# Designing a nanobody against a HIT-like protein

Our target was a HIT-like protein from Actinomycetes. The site was a stretch of exposed beta strand with the loops and helices around it, a surface that mixed backbone groups, hydrophobic side chains and charges.

The target sequence: MSDAGAAETLFERIIAGEIPAEVVYQDDATFAFRDINPQARVHVLVVPRKRYRNVGELAEADPELLSRVLVTARKVAEIEEISESGYRVVFNTDADAGQTVFHVHAHVLGGEQLGLFGKPQAGAR

The starting nanobody: EVQLVESGGGVVQPGRSLRLSCAASGFTFSIFQMHWVRQAPGKGLEWIGNINIRGKALYNPSLKSLVTISRDDSTNTLYLQMNSLRAEDTAIYYCARNVVFYKNDVKITPKSSWGKGTLVTVSS

Here is the predicted structure of the unmutated complex.
């Protein structure tokens, strides 16, 4: 619903094509596009078309849509040719995790050796 | 099942115009950005442009003055208008739902996201 009485999220505007992005994949439920500030050689955001704030809310409200997001992440890995070398799927929730867009999205990262968890270098996202 | 069917190709003289159509079915056409791509004989895929869900198009800069993309959501149809055709515009033209720019290459994935294409031959 594009007019729910609140401003559209950045990702809703990208999905609509009002803000340009490099689209990697889309289907009737999900949308995937390249991050403009990549943190790895491959950095793609996978977003459900329907807005939820975070992965916990999505998982509780619509677990099948969460599954679709993860399947799209796998398809992105195939498209980016990182399925064999490996990739990481990350959801950030709220400020300490660096979430700044409150429309749930999975980060698909790969194409190089990724850092270990717990290093203080995560960007705002 | 997602289907995209291009039509309107054929043999045309240089300098003429041609309009291609793409009939879409099996998905909610009105919520997808759509693309045109082409493949000349012996060449890779070349992106022509796209059109967003509100009807605004973006074009390959090298083709911007020669093409116009439009959509009719009431008939689930995507259009490509080509003007002042040249011999180098001879190609198979595809409409596509998912187009990826990977390094210097254009990819259309998965296969269900593109049609079989329509051949345009520009010949005097």

All the structures and binding outcomes here were computed rather than measured. Residues were numbered sequentially along each chain, without an antibody numbering scheme. In each round, a script mutated the current lead, meaning the best design so far, and the variant was compared with that lead.

## CDR1 and its neighbors

Round 1 changed the binder from I to E at position 31, and the mutation presumably made it far inferior to the current lead in predicted binding. Binder I31 had rested against target R49 while hydrogen bonding to it through its own backbone. The variant could not be placed reliably on the target. You might expect glutamate to suit an arginine, but it offers less nonpolar surface, and nearby target D28 may have repelled it.

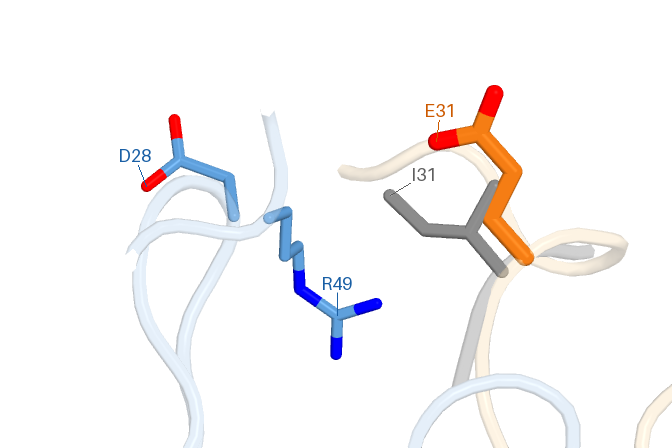
I to E at binder position 31, with the old side chain in gray, the new one in orange, and target D28 and R49 in blue. The close-ups each come from a single predicted structure, whose polar contacts are dashed; the text goes by what most predictions agree on, which may be fewer bonds.

Round 2 combined I to L at position 31, I to Y at position 53 and T to A at position 109, which seemed to diminish predicted affinity sharply. Besides the contact at position 31, binder I53 had met target A16 through packing and a hydrogen bond between backbones, while binder T109 had grazed target I79. With no dependable model of the new complex, we could not single out a cause.

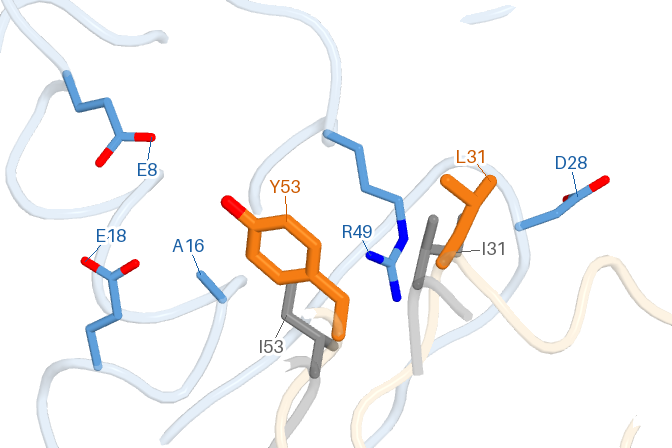
I to L at position 31 and I to Y at position 53, with target A16, E18, D28 and R49.

In round 3, binding was modelled for Q to A at position 33, R to V at position 54 and V to I at position 100, which together hurt it badly. Binder Q33 had hydrogen bonded to the backbone of target I14, binder R54 had formed a salt bridge with target E18, and binder V100 had lain against target V24 and I79. The variant's placement was uncertain. Removing two polar side chains was a plausible cause, though the added bulk at position 100 could also have mattered.

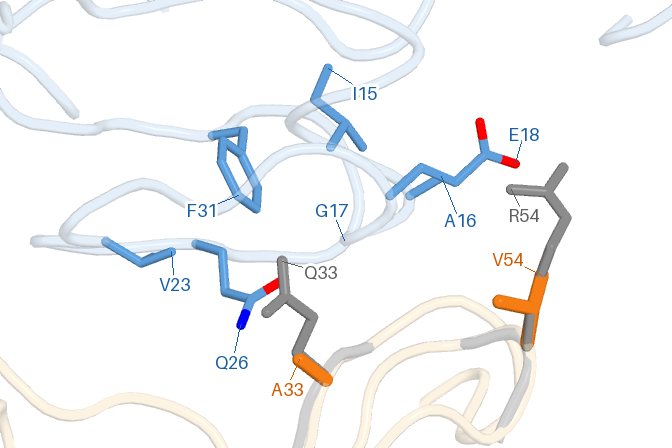
Q to A at position 33 and R to V at position 54, laid onto the earlier design's pose, with target G17, E18 and Q26.

## CDR3 at the helix, CDR1 at the strands

Round 4 brought K to E at position 111: a better binder by prediction, and our new lead. Binder K111 had made no lasting contact, whereas E111 brushed target Y25 and K75. Binder Y102 also gained packing and a hydrogen bond with target E81. Replacing a positive charge with a negative one near a target lysine probably made the approach easier.

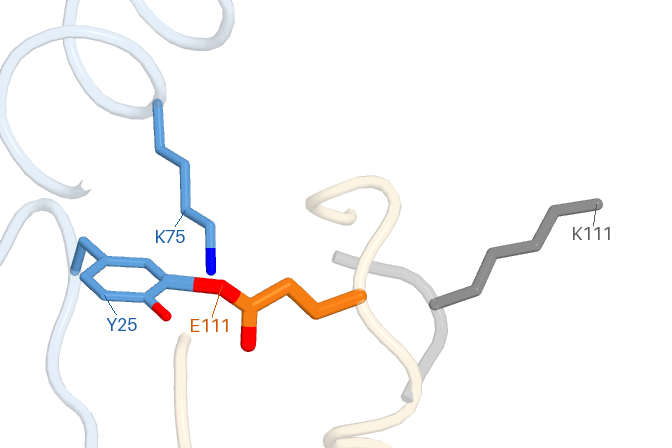
K to E at position 111, with target Y25 and K75.

Round 5 introduced Q to W at position 33, D to K at position 105 and E to L at position 111. In predicted binding, these made the binder superior to the current lead, and all three were carried forward. Binder Q33 had hydrogen bonded to the backbones of target I14 and I15. W33 kept the bond to I15 and laid its ring against target V23 and F31, a natural role for a large aromatic side chain that also donates a hydrogen bond.

Binder L111 settled against target K75 and I79, while position 105 stayed out of steady contact. Some interactions disappeared, including the backbone hydrogen bond between binder I53 and target A16. The new packing may have outweighed those losses, but this round alone could not divide the credit.

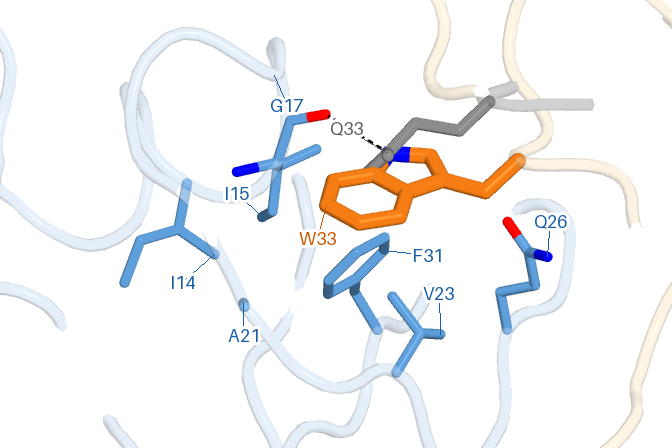
Q to W at position 33, with target I14, I15, V23 and F31.

Round 6 paired F to V at position 101 with L to E at position 111, which seemed to enhance predicted affinity, so both were kept. Binder F101 had only skimmed target R34, and V101 had no regular partner. Binder E111 retained leucine's packing against target K75 and I79, reached target Y25, and formed a salt bridge with K75. That attraction may have offset the like charge of nearby target E78, although the two mutations were not separated.

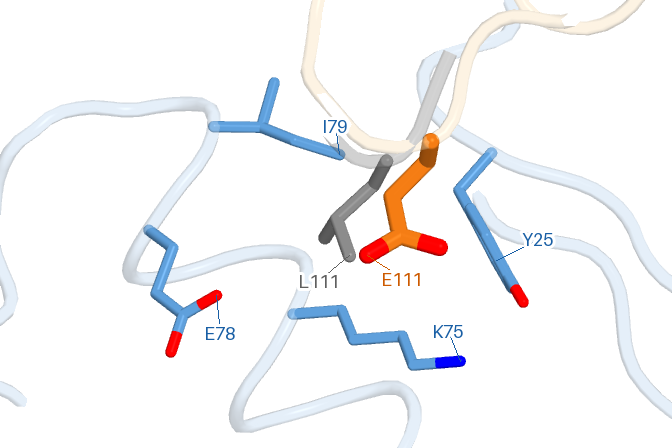
L to E at position 111, with target Y25, K75, E78 and I79.

In round 7, binding was computed for I to E at position 31, T to E at position 109 and E to K at position 111, which hurt it severely. Binder E31 kept the backbone hydrogen bond to target R49 but lost the packing. Binder positions 109 and 111 both lost their hold on target I79, and the salt bridge to target K75 went too. The damage could have come from either region, or both.

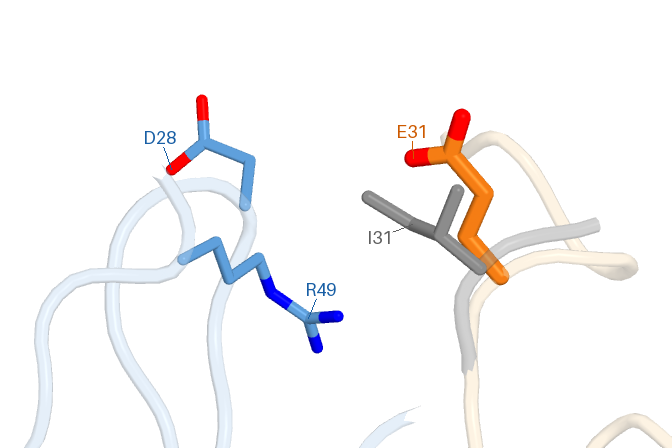
I to E at position 31, with target D28 and R49.

## The exposed strand and its flanking loops

Round 8 tried N to H at position 98, Y to E at position 102 and T to V at position 109: a much worse binder in the prediction. Binder N98 had packed against target Y25 and Q26 and hydrogen bonded to the Q26 backbone. H98 bonded to the backbone of target V24 instead. Binder position 102 lost its light touch on target E22, while V109 still met target I79. The displaced hydrogen bond and a new acid near E22 were both reasonable suspects.

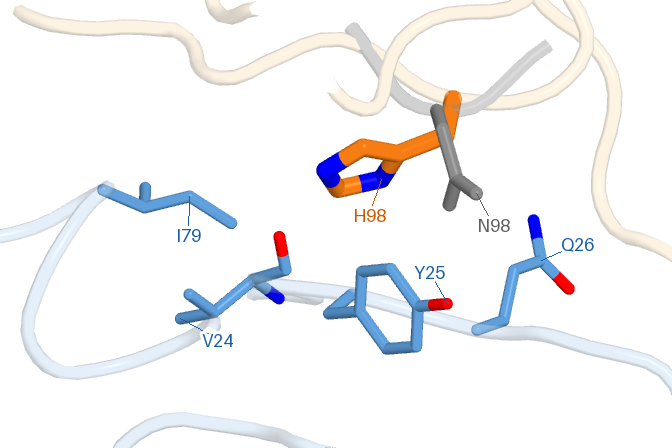
N to H at position 98, with target V24, Y25 and Q26.

Round 9 made one mutation, W to Q at position 33, which left the binder inferior to the current lead in expected binding. Glutamine kept the contact with target V23 and the main-chain hydrogen bond to target Q26. It lost the packing against target G17 and F31, along with the bond to target I15. Here position 33 was isolated, and the result suggested that the broad indole ring filled this patch better.

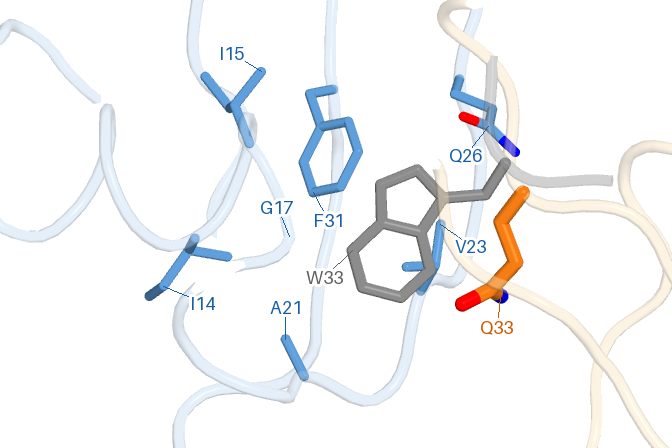
W to Q at position 33, with target I15, G17, V23, Q26 and F31.

Round 10 combined F to D at position 32 with N to W at position 52, which appeared to diminish predicted affinity greatly. Binder F32 had covered target Q26, D27 and D28, and binder N52 had sat against target G17, hydrogen bonding to its backbone. No trustworthy arrangement emerged for the variant. An aspartate facing two aspartates may have been repelled, and tryptophan may have been too large beside G17.

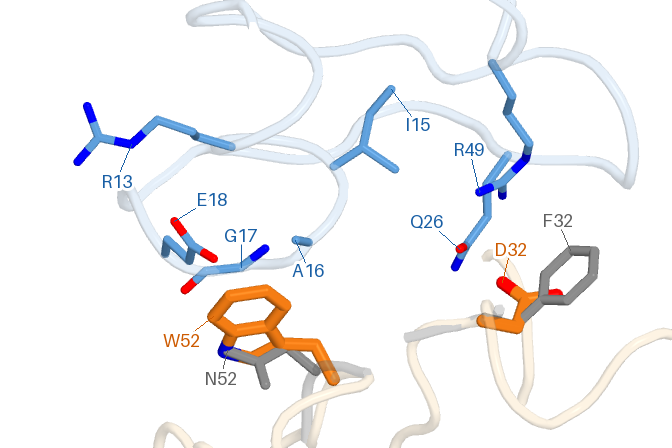
N to W at position 52 and F to D at position 32, laid onto the earlier design's pose, with target A16, G17, Q26 and R49.

In round 11, binding was modelled for I to E at position 31, L to Y at position 58 and T to E at position 109, which hurt it greatly. Binder I31 and T109 had leaned on target R49 and I79 respectively, while binder L58 had no consistent contact. The new complex was too uncertain to read. Both glutamates had appeared in round 7, which hinted that these packing positions tolerated negative charge poorly, though only position 31 had been tested alone.

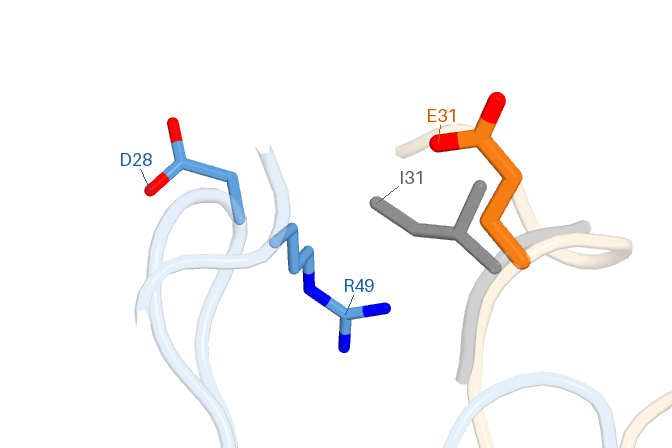
I to E at position 31, shown with target D28 and R49.

Round 12 was N to D at position 98: a far worse predicted binder. The contacts of binder N98 with target Y25 and Q26 gave way to a complex with no well-defined geometry. Notice how small the change was. Aspartate has nearly the shape of asparagine, but its side chain cannot donate a hydrogen bond, so it probably set a negative charge against the backbone carbonyl of target Q26.

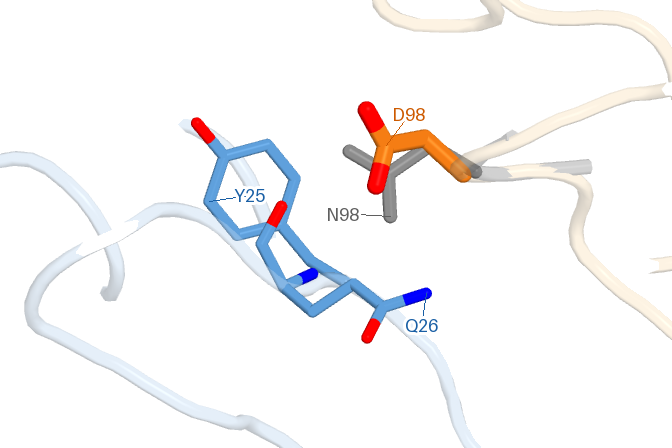
N to D at position 98, with target Y25 and Q26.

Round 13 introduced W to S at position 33, N to L at position 98 and V to Y at position 100. In modelled binding, they made the binder far inferior to the current lead. Binder S33 only grazed target A16 and G17, leaving the tryptophan's patch, and binder L98 touched target Q26 without the hydrogen bond. Binder Y100 replaced valine's faint contacts with packing against target V23 and a hydrogen bond to Q26. The whole nanobody shifted, losing packing with target K75 and I79, and the tyrosine apparently could not compensate.

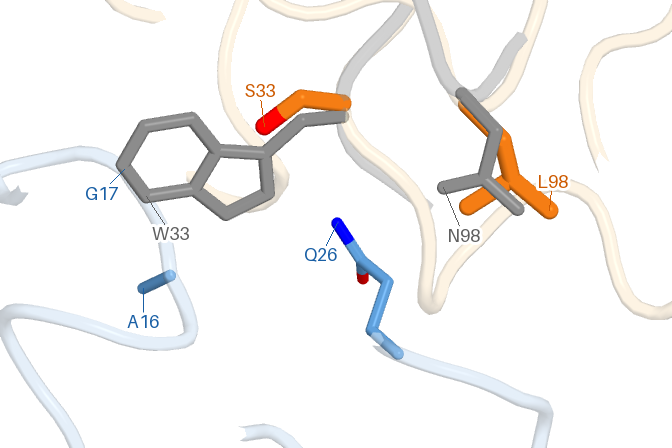
W to S at position 33 and N to L at position 98, with the old binder laid onto the new pose beside target A16, G17 and Q26.

In round 14, F to Y at position 32 seemed to leave predicted affinity about intact, and the current lead kept its phenylalanine. Binder Y32 still lay against target Q26 and D27, but traded packing against target D28 for a hydrogen bond to its backbone. The shared aromatic ring probably supplied most of what this position offered.

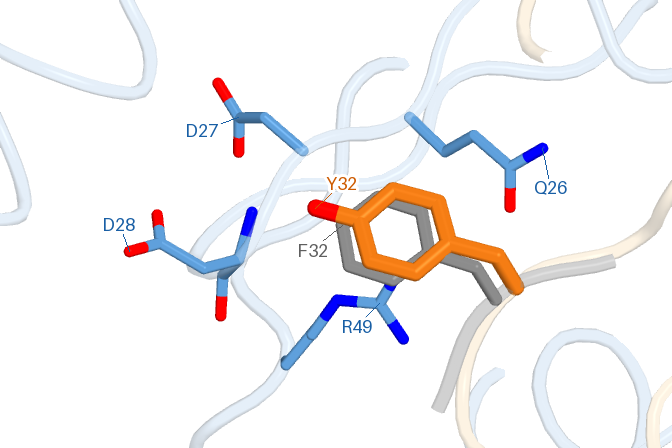
F to Y at position 32, with target Q26, D27 and D28.

In round 15, binding was computed for N to V at position 52, which helped it, and the variant became the current lead. Binder V52 stayed against target G17 but gave up asparagine's hydrogen bond to that backbone. The contacts alone did not explain the gain. Perhaps a small nonpolar side chain cost less to remove from water than an amide did.

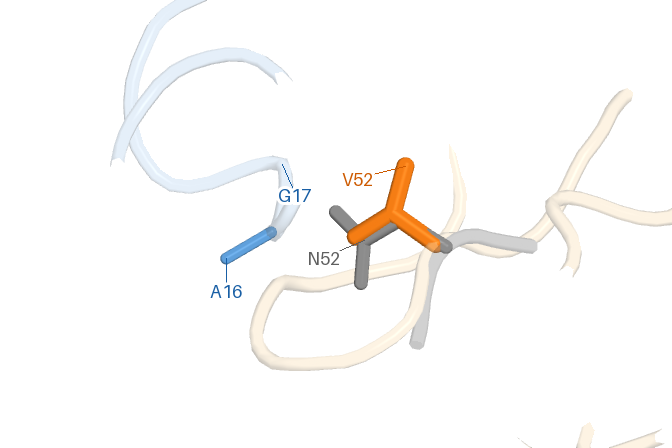
N to V at position 52, with target A16 and G17.

Round 16 tried R to S at position 54, N to T at position 98 and Y to T at position 102: a much worse binder by prediction. Binder S54 lost the salt bridge to target E18 and scarcely reached target A16. Binder T98 kept the hydrogen bond to the backbone of target Q26 but no longer packed against that residue. Binder T102 exchanged packing against target E22 and R34 for a hydrogen bond to R34. Any of these losses could have contributed.

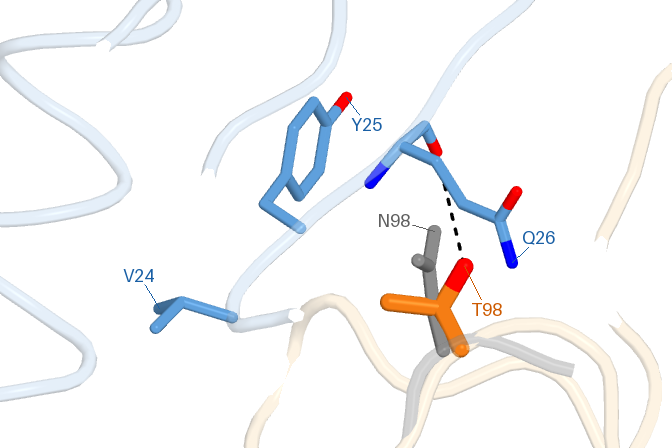
N to T at position 98, with target V24, Y25 and Q26.

## The whole interface

The best design overall came from round 15. It differed from the start at binder W33, V52, V101, K105 and E111, and it was predicted to bind far better, with a confidently modelled interface.

Its sequence: EVQLVESGGGVVQPGRSLRLSCAASGFTFSIFWMHWVRQAPGKGLEWIGNIVIRGKALYNPSLKSLVTISRDDSTNTLYLQMNSLRAEDTAIYYCARNVVVYKNKVKITPESSWGKGTLVTVSS

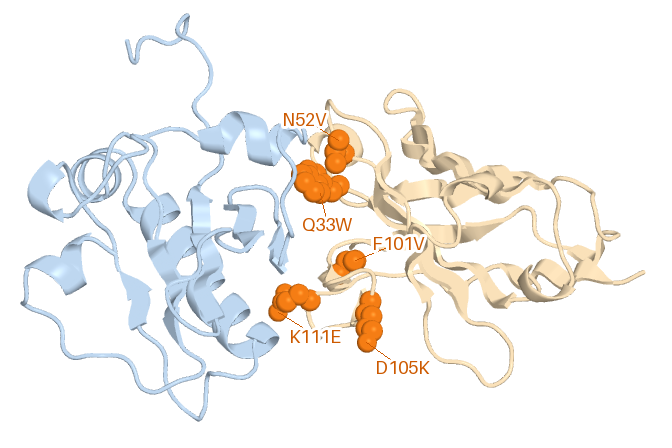
The whole final complex, with the target in pale blue, the binder in pale orange, and side chains that differ from the start as orange spheres.

So what did this target want? At the center, the predictions favored tryptophan at binder position 33, covering target V23 and F31, and asparagine at position 98, a neutral hydrogen bond donor fitted against target Y25 and Q26. Around them, they favored isoleucine at position 31 against target R49, an aromatic ring at position 32, and a compact valine at position 52 beside target G17. They also favored glutamate over lysine at position 111, facing target K75.

The best model also paired binder R54 with target E18, binder K107 with target E81, binder Y102 with target E22 and R34, and binder T109 with target I79, though none of these was tested alone.

The predictions argued most clearly against acidic side chains at binder positions 31 and 98, and against shrinking W33. Less certainly, since the mutations came in groups, they disfavored acids at positions 32 and 109, bulky rings at positions 52 and 53, and removing the positive charge at position 54.